# Antibody Fv edits against a bacterial response regulatory domain-containing protein

Target (residues unprefixed): MEKIRLLLVDDEEDFRTTLSSRLKKREFEVTQVESGYQALEVIKEQAIDVAIVDVKMPRMDGLETLRQMKQLNPLIEVIMLTGHASVESGIEGMRLGAFDYLMKPCDINDLVLKIGDAYQRKLVQEGSIQ

Starting Fv (heavy chain H:, light chain L:, each numbered sequentially): VH: QVQLLESGAELARPGASVKLSCKASGYTFTDHSMQWVRQRPGQGLEWIGAIYPAYDVVRYSQKFKGKATLTADTSSSTASMQLSSLASEDSAVYYCARSSDSSDYWGQGTSVTVSS VL: DIQMTQSPSSLSASLGGKVTITCKANQDIYNVLAWYQHKPGKGPRLLIYYAEELASGISSRFSGSGSGRDYSFSISNLEPEDAATYYCLQRVGITDTFGGGTKLEIK

A model of the two together, with the target as the first chain:
């Protein structure tokens, strides 16, 4: 069975490692990085189906990370994670081509459903499923 | 086991072109970028460029724009680099490499000799 | 392209000793930097990625550190097999750039 390849981008180590572990238990293949810069290196080097990107990160925030990811890999689907005060960032993320966003703290079941939906959209855009 | 097998040594005249190949096995070819690096005699490593087969995206070092052309054939899992307008300074060993975040794999190197 | 200045260009050290090699970028590279070992007749080998993380299967005798523009790489408890040329590689830009290399001899 082919696993969905996830990239988790979040500068908070405890949250990032906990979420990665929970997603791996749900049979996802997870690569985790602590910055937008590292995320872009991953995107240049290996296939990722869905990225999960925190909005609020130092130096390069999630919106800029999203913008550059889409330039490097137009078919990547991105789910933004936002704080409660960041509705404007969610709207901007959708304008930049994000698949969706979730408020932190997020329900893992909701995230898993959104990952599945994002992956399906990616497959349709690739012309692999119809 | 990931393996990158490069084509054999090339001898060329100045002004000619050569095409080097790198056949990949042991992984899904379209899931990773393929990079090209050279080393001239007595010199350090030079990054030439990279191709990402799944997205048909190519990146070149500024020095190698116009010199190198990178292509990939997904049906044969083969990356290629064409070197044009060869000069003596293009005599080098050329490597292909597949990178990931925590490991990478390299071909054995292809020697190109440009004789006047 | 981002420029990388690596020093020293060569050094010699005794078995069991320690060496340190540096790379300086002409702009911030945000720890997106790798260190490679290269021996004649072989392809380069990745040792360190993200400035400080050990690559798969690499001994903890190798280490990296740094931030911003300034990065260091060290080998402790030198072994004969460590004789090689070492390179940093920045990977933050659209193009990657190697440092000039450091040839390490073990006496």
């Amino acid at each position: 069975m082919e696993k969905i390849r996830l990239l988790l981008v979040d500068d908070e180590e405890d949250f990032r490692t906990t979420l990665s572990s929970r997603l791996k238990k749900r049979e996802f293949e997870v690569t985790q990085v602590e910055s937008g810069y590292q995320a872009l290196e991953v995107i240049k080097e290996q296939a990722i189906d869905v990225a999960i990107v925190d909005v609020k990160m130092p130096r390069m925030d999630g919106l800029e990370t999203l913008r550059q990811m889409k330039q490097l890999n137009p078919l990547i689907e991105v789910i933004m994670l936002t704080g409660h005060a960041s509705v404007e960032s969610g709207i901007e993320g959708m304008r930049l081509g994000a698949f969706d966003y979730l408020m932190k703290p997020c329900d893992i079941n909701d995230l898993v459903l959104k990952i599945g939906d994002a992956y399906q959209r990616k497959l349709v855009q690739e012309g692999s499923i119809q | 086991q990931v393996q990158l097998l490069e084509s054999g040594a090339e001898l060329a005249r100045p002004g000619a072109s050569v095409k080097l190949s790198c056949k990949a096995s042991g992984y899904t070819f379209t899931d990773h970028s393929m990079q090209w690096v050279r080393q001239r005699p007595g010199q350090g490593l030079e990054w030439i460029g990279a191709i990402y087969p799944a997205y048909d995206v190519v990146r070149y070092s500024q020095k190698f724009k116009g010199k190198a052309t990178l292509t990939a054939d997904t049906s044969s899992s083969t990356a290629s680099m064409q070197l044009s307008s060869l000069a003596s300074e293009d005599s080098a060993v050329y490597y292909c490499a597949r990178s990931s975040d925590s490991s990478d794999y390299w071909g054995q190197g292809t020697s190109v000799t440009v004789s006047s | 392209d981002i420029q990388m200045t690596q020093s020293p260009s060569s050094l010699s050290a005794s078995l069991g000793g320690k060496v340190t090699i540096t790379c300086k970028a002409n702009q911030d590279i945000y720890n997106v930097l790798a260190w490679y070992q290269h021996k004649p007749g072989k392809g380069p080998r990745l040792l360190i990625y993200y400035a400080e993380e050990l690559a798969s299967g690499i001994s903890s005798r190798f280490s990296g550190s740094g931030s911003g523009r300034d990065y260091s790489f060290s080998i402790s408890n030198l072994e004969p097999e460590d004789a090689a040329t070492y390179y940093c590689l920045q990977r933050v830009g659209i193009t990657d750039t190697f440092g000039g290399g450091t040839k390490l001899e073990i006496k």

All structures and binding effects described here were predicted by computation, not measured.

## H:D31F, L:D28S, L:Y30L and L:Y50F

H:Asp31 formed a salt bridge with target Arg5 and lay against Ala47, backbone bonded to backbone. L:Asp28 paired with target Arg59, L:Tyr30 rested on Tyr37 and Arg59, and L:Tyr50 on Val33 and Gln38. The mutant was predicted to be far less able to bind than the starting design. It could not be placed reliably on the target. Removing both arginine salt bridges may have contributed, but no edit was isolated.

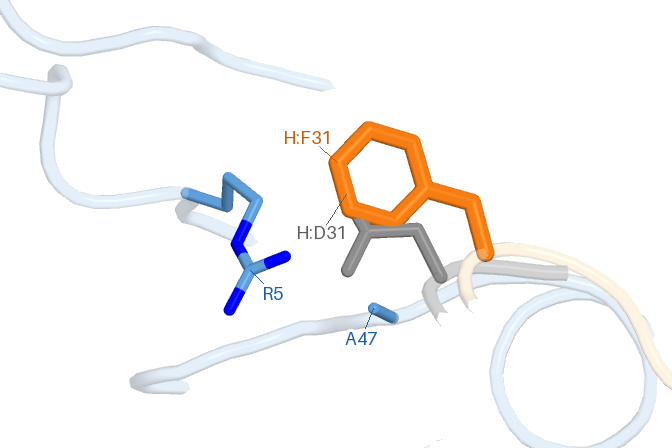
H:D31F with target Arg5 and Ala47 (old side chain gray, new orange, target residues blue). Throughout, dashed lines are the polar contacts of just the one model drawn; some don't hold up in repeat predictions, and the text doesn't count them.

## H:D31N

This edit removed the charge that H:Asp31 presented to target Arg5. Predicted binding was essentially unchanged. Asparagine hydrogen-bonded to Arg5 and kept the Ala47 contacts, suggesting that a neutral polar group sufficed. The starting design remained the current lead.

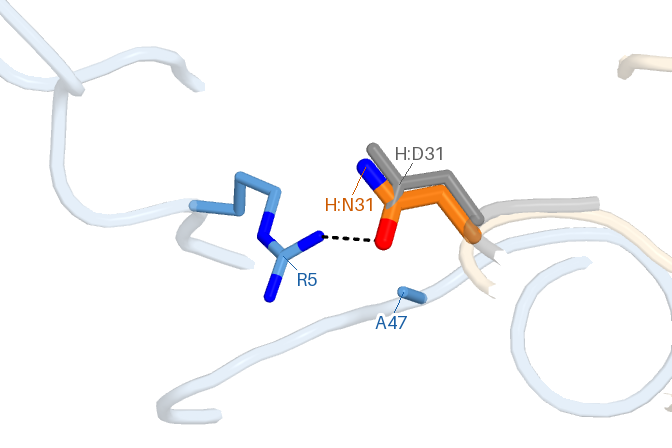
H:D31N with target Arg5 and Ala47.

## L:E53K

L:Glu53, in CDR-L2, had no persistent target contact. Computed affinity improved, and the mutant became the current lead. Lysine made no stable contact either, although H:Ser33 now packed against target Glu45 and L:Tyr50 hydrogen-bonded to Glu41, while L:Arg91 lost its packing there. The charge reversal may have suited an acidic surface that included nearby target Glu34.

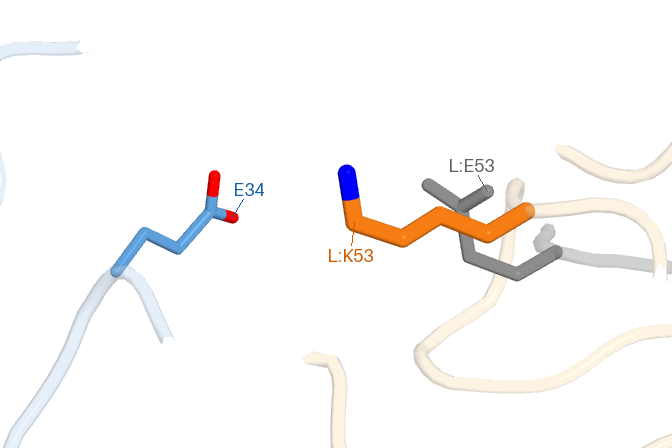
L:E53K with target Glu34.

## H:S99E

H:Ser99, in CDR-H3, only grazed target Glu45. The mutant was predicted to engage the target less strongly than the current lead. Glutamate made equally marginal contact, and probably brought an unfavorable negative charge near Glu45.

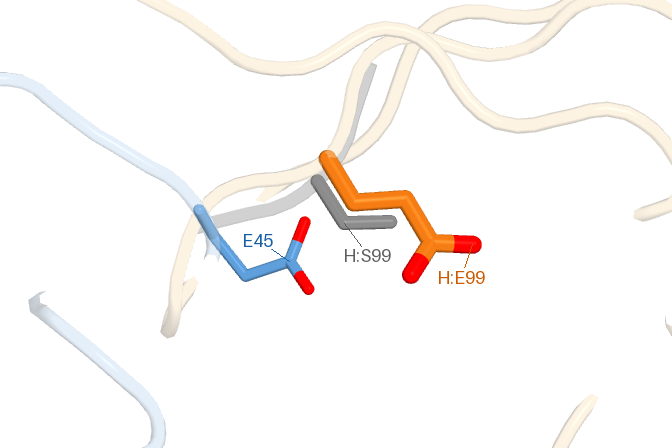
H:S99E with target Glu45.

## H:D101Y

H:Asp101, also in CDR-H3, lightly brushed target Thr31, Glu41, Val42 and Gln46. With tyrosine there, predicted affinity was neither gained nor lost. The ring packed against these same residues, and L:Arg91 regained its packing on Glu41. The added contact brought no evident benefit, and the edit was not kept.

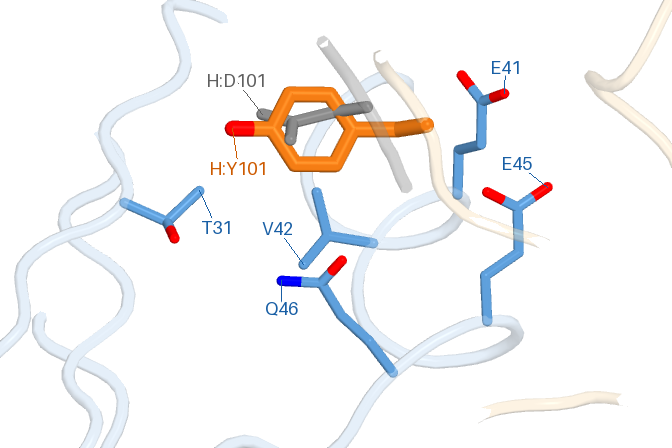
H:D101Y with target Thr31, Glu41, Val42, Glu45 and Gln46.

## H:D31N with L:Lys53 present

H:Asp31 still paired with target Arg5 and contacted Ala47 in the current lead. Asparagine was predicted to leave the Fv about as able to bind. A hydrogen bond again replaced the salt bridge, implying that the charge was dispensable. Aspartate was retained.

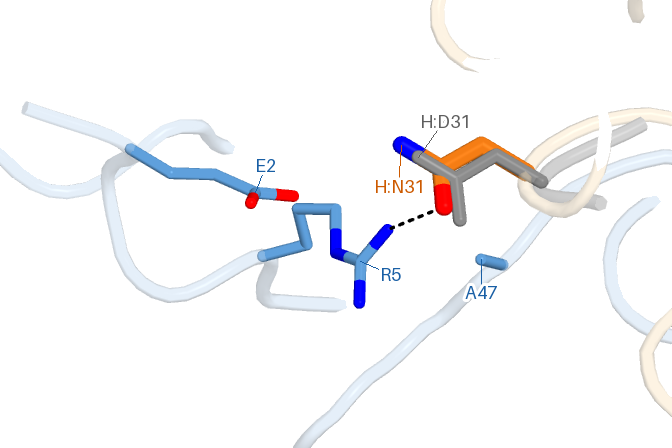
H:D31N with target Glu2, Arg5 and Ala47.

## H:D31F, H:S100D, L:Y30S and L:V32F

H:Asp31 contacted target Arg5 and Ala47, and H:Ser100 skimmed Gln46. In CDR-L1, L:Tyr30 lay on target Tyr37 and Arg59, and L:Val32 on Tyr37 and Glu41. Modelled binding was severely impaired, and no dependable complex emerged. Lost aromatic packing at L:30 and crowding at L:32 were plausible causes, but could not be separated from the heavy-chain edits.

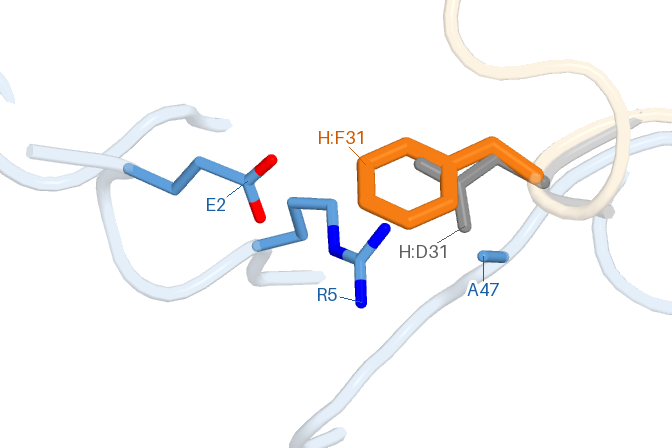
H:D31F laid onto the earlier design's pose, with target Glu2, Arg5 and Ala47.

## L:G93S

L:Gly93, in CDR-L3, hydrogen-bonded through its backbone to target Lys44. Predicted affinity rose above that of the current lead, and the edit was carried forward. Serine kept the same bond, while H:Tyr52 lost its packing on target Gln46. These contacts did not explain the gain; replacing a flexible glycine may have steadied the loop.

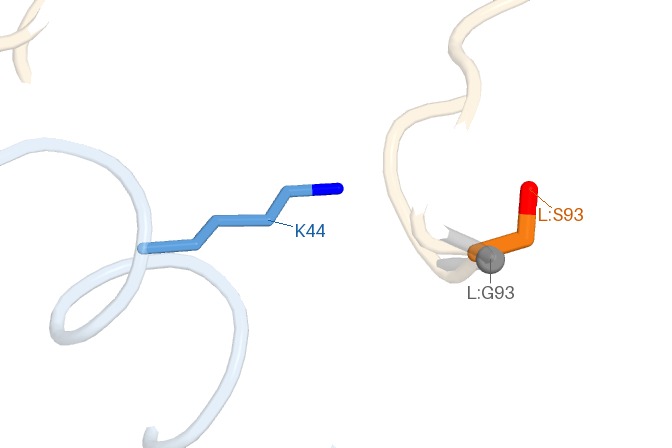
L:G93S with target Lys44.

## H:H32T, H:Y55W, H:S99K and L:Y30F

H:His32 rested on target Gln46, H:Tyr55 packed against and hydrogen-bonded to Asn73, H:Ser99 grazed Glu45, and L:Tyr30 covered Tyr37 and Arg59. The mutant was computed to engage the target far less strongly than the current lead.

H:Thr32, H:Trp55 and L:Phe30 preserved the packing, but the Asn73 hydrogen bond disappeared and H:Lys99 found no stable partner. H:Ser33 traded a bond to the target Lys44 backbone for one to Glu45. These modest changes did not account for so large a loss.

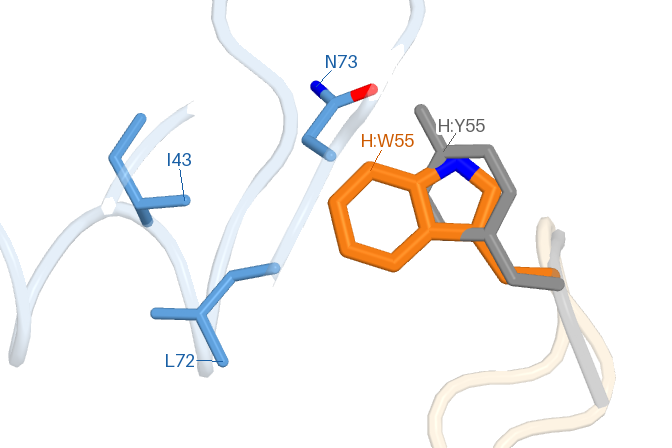
H:Y55W with target Ile43, Leu72 and Asn73.

## L:V32I

L:Val32 sat against Tyr37, Gln38 and Glu41 on a target helix. The edit cost predicted affinity. Isoleucine touched the same residues, but L:Tyr50 lost contact with target Val33. The larger branched side chain may have disturbed neighboring packing.

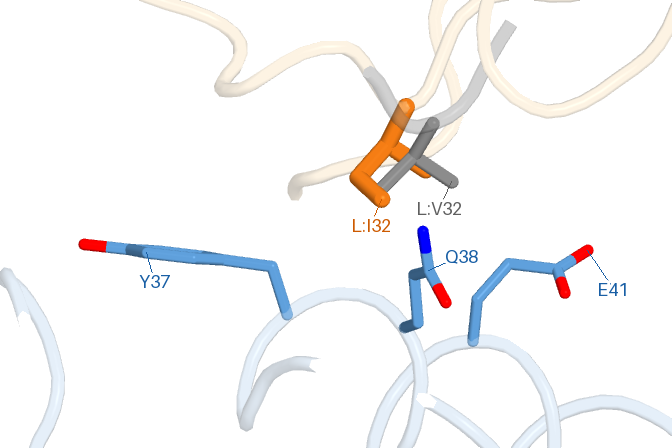
L:V32I with target Tyr37, Gln38 and Glu41.

## L:D96Q

L:Asp96, in CDR-L3, formed a salt bridge with target Lys44 while lying near the like-charged Glu45. Glutamine was predicted to leave the Fv much less able to bind, and no reliable binding arrangement was found. Losing the Lys44 pairing without compensating contacts probably outweighed any relief of repulsion.

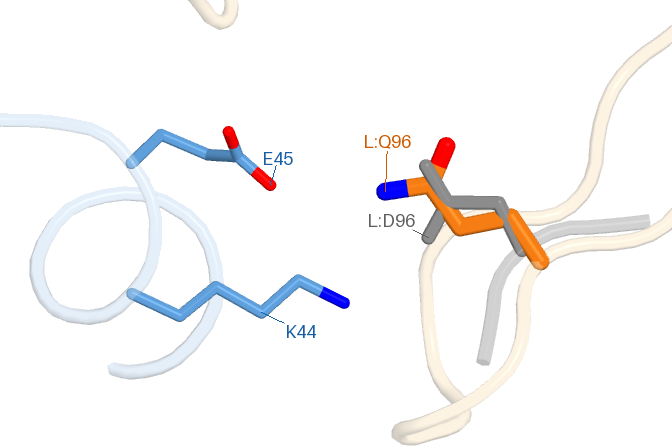
L:D96Q laid onto the earlier design's pose, with target Lys44 and Glu45.

## H:D101F, L:N31T, L:Y50S and L:S93Y

H:Asp101 rested on target Val42, L:Asn31 brushed Gln38, and the L:Ser93 backbone bonded to Lys44. L:Tyr50 packed against target Val33 and Gln38 and hydrogen-bonded to Glu41. Computed binding was about the same, so the current lead stood.

L:Ser50 scarcely reached Gln38, but L:Thr31 hydrogen-bonded to it. H:Phe101 spread over target Thr31, Val33, Glu41 and Val42, and L:Tyr93 added packing on Tyr37 while keeping the Lys44 bond. These gains may have offset removal of the L:50 ring.

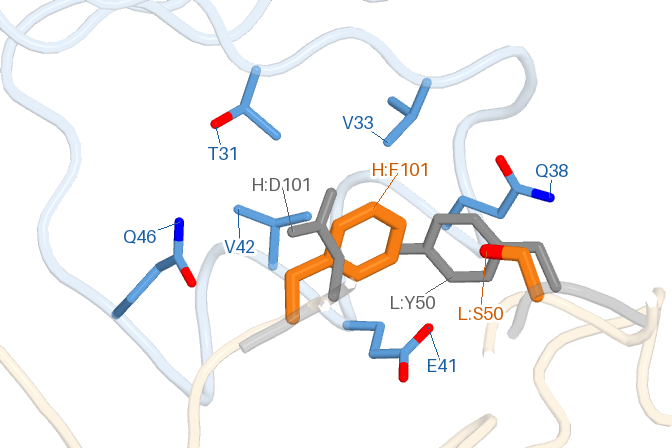
H:D101F and L:Y50S with target Thr31, Val33, Gln38, Glu41, Val42 and Gln46.

## H:S33A, H:Y52N, H:Y55T and H:S99F

H:Ser33 bonded to the backbones of target Lys44 and Glu45 and packed against Glu45, which H:Ser99 grazed. In CDR-H2, H:Tyr52 bonded to the target Ala47 backbone and H:Tyr55 to Asn73. Predicted affinity improved, and all four edits entered the current lead.

H:Ala33 kept the Glu45 contacts, H:Phe99 only grazed that residue, and H:Asn52 and H:Thr55 had no lasting partners. L:Tyr50 gained packing on target Glu41. The CDR-H2 tyrosine contacts were apparently expendable here, but the gain could not be assigned to any one edit.

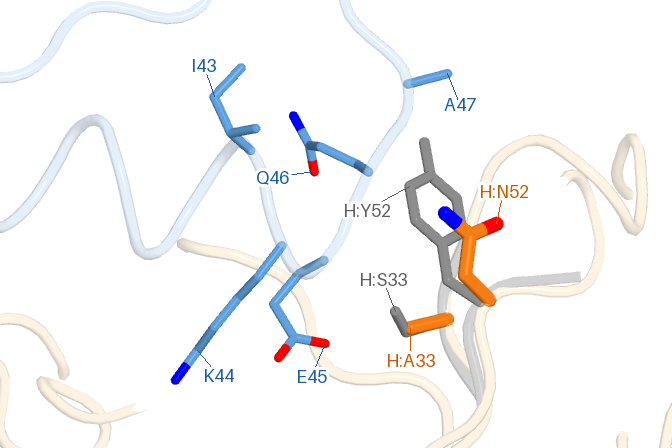
H:S33A and H:Y52N with target Ile43, Lys44, Glu45, Gln46 and Ala47.

## L:V32I with the revised heavy chain

L:Val32 still lay against target Tyr37, Gln38 and Glu41. The mutant was predicted to bind less strongly than the current lead. Isoleucine again preserved these contacts while L:Tyr50 lost target Val33, supporting the idea that its shape hindered neighboring packing.

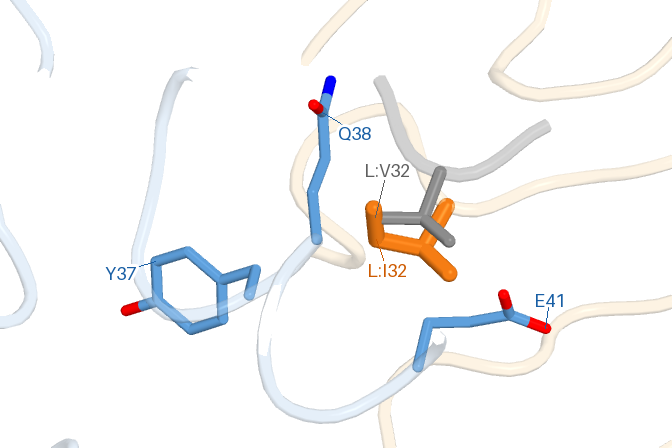
L:V32I with target Tyr37, Gln38 and Glu41.

## H:D31W, H:Q35H, L:V32Q and L:D96Y

H:Asp31 paired with target Arg5, H:Gln35 hydrogen-bonded to Glu45, L:Val32 rested on Tyr37, Gln38 and Glu41, and L:Asp96 paired with Lys44. Together, the edits neither raised nor lowered predicted affinity appreciably, and they were not adopted.

H:Trp31 lay against Arg5, and L:Gln32 hydrogen-bonded to Glu41 and the Tyr37 backbone. H:His35 and L:Tyr96 each packed against and bonded to Glu45. Target Lys44 gained bonds from H:Arg59 and L:Val92, and L:Lys53 paired with Glu34. This network may have compensated for the lost aspartate salt bridges and the loss of L:Tyr50 contacts with Val33 and Glu41.

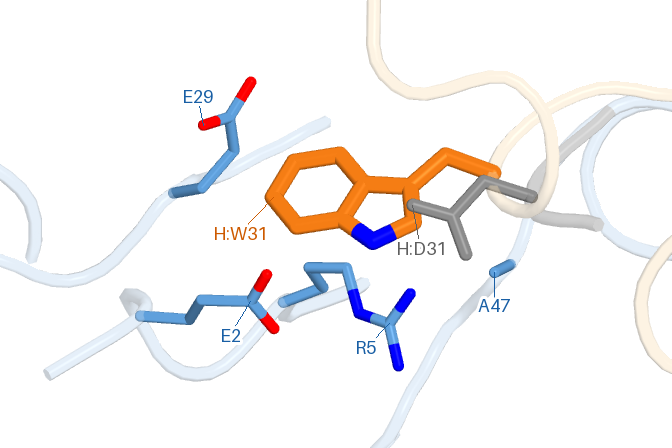
H:D31W with target Glu2, Arg5, Glu29 and Ala47.

## H:R59T

H:Arg59, in CDR-H2, formed a salt bridge with target Glu45 and packed against Lys44 despite their shared charge. The edit was predicted to leave the Fv less able to bind. Threonine made no persistent contact, and L:Tyr50 lost packing on target Glu41. Arginine's reach and pairing with Glu45 probably outweighed its repulsion from Lys44.

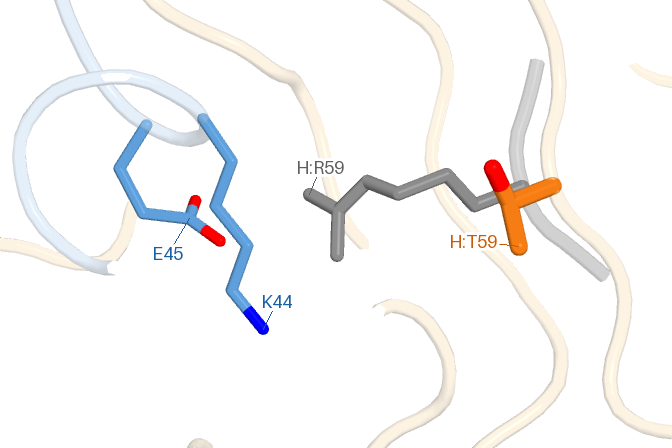
H:R59T with target Lys44 and Glu45.

## L:Y50V

L:Tyr50 packed against target Val33, Gln38 and Glu41 and hydrogen-bonded to Glu41. Predicted binding was impaired. Valine reached only Gln38, and L:Arg91 lost its packing and salt bridge with target Glu45. Unlike the L:Y50S combination, this mutant had no accompanying edits that might make up for the missing ring.

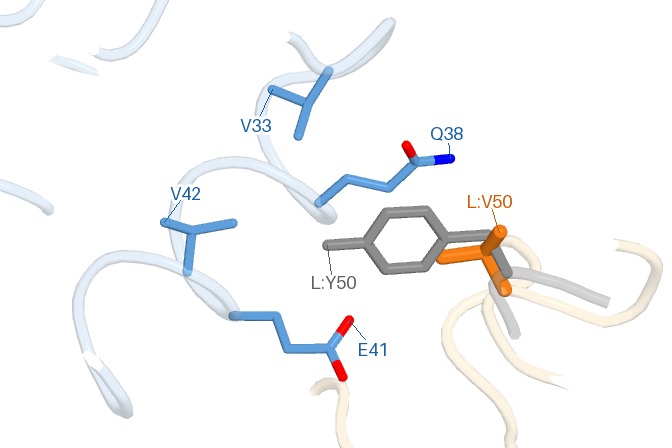
L:Y50V with target Val33, Gln38, Glu41 and Val42.

## Final design and target preferences

The best design carried L:E53K, L:G93S, H:S33A, H:Y52N, H:Y55T and H:S99F. It was predicted to bind far better than the starting Fv, with a confidently modelled interface.

Final Fv: VH: QVQLLESGAELARPGASVKLSCKASGYTFTDHAMQWVRQRPGQGLEWIGAINPATDVVRYSQKFKGKATLTADTSSSTASMQLSSLASEDSAVYYCARFSDSSDYWGQGTSVTVSS VL: DIQMTQSPSSLSASLGGKVTITCKANQDIYNVLAWYQHKPGKGPRLLIYYAEKLASGISSRFSGSGSGRDYSFSISNLEPEDAATYYCLQRVSITDTFGGGTKLEIK

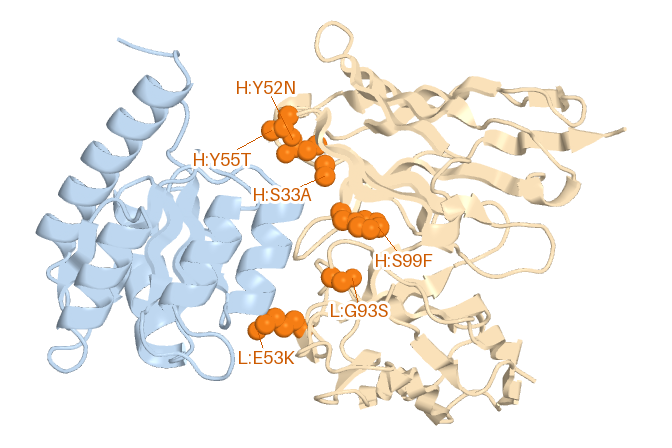
The final complex, with the target pale blue, the binder pale orange and side chains that differ from the start as orange spheres.

The modelled interface centered on the target helix bearing Tyr37, Gln38, Glu41, Lys44 and Glu45. The predictions favored complementary charges there: H:Arg59 toward Glu45, L:Arg91 (never edited) toward Glu41 and Glu45, and L:Asp96 toward Lys44. They also favored compact valine at L:32, tyrosine at L:50, lysine over glutamate at L:53, and serine over glycine at L:93.

Around this helix, H:31 accepted aspartate or asparagine against target Arg5, while H:31 and H:33 made backbone bonds to Ala47 and Glu45, respectively. L:Asp28 and L:Tyr30 held target Arg59; every mutant that altered them fared much worse in the predictions, though always with other edits present.

The predictions argued against glutamate at H:99, isoleucine at L:32, and removing H:Arg59, L:Tyr50 or L:Asp96 without compensating contacts. Extra aromatic packing at H:101 offered no predicted advantage.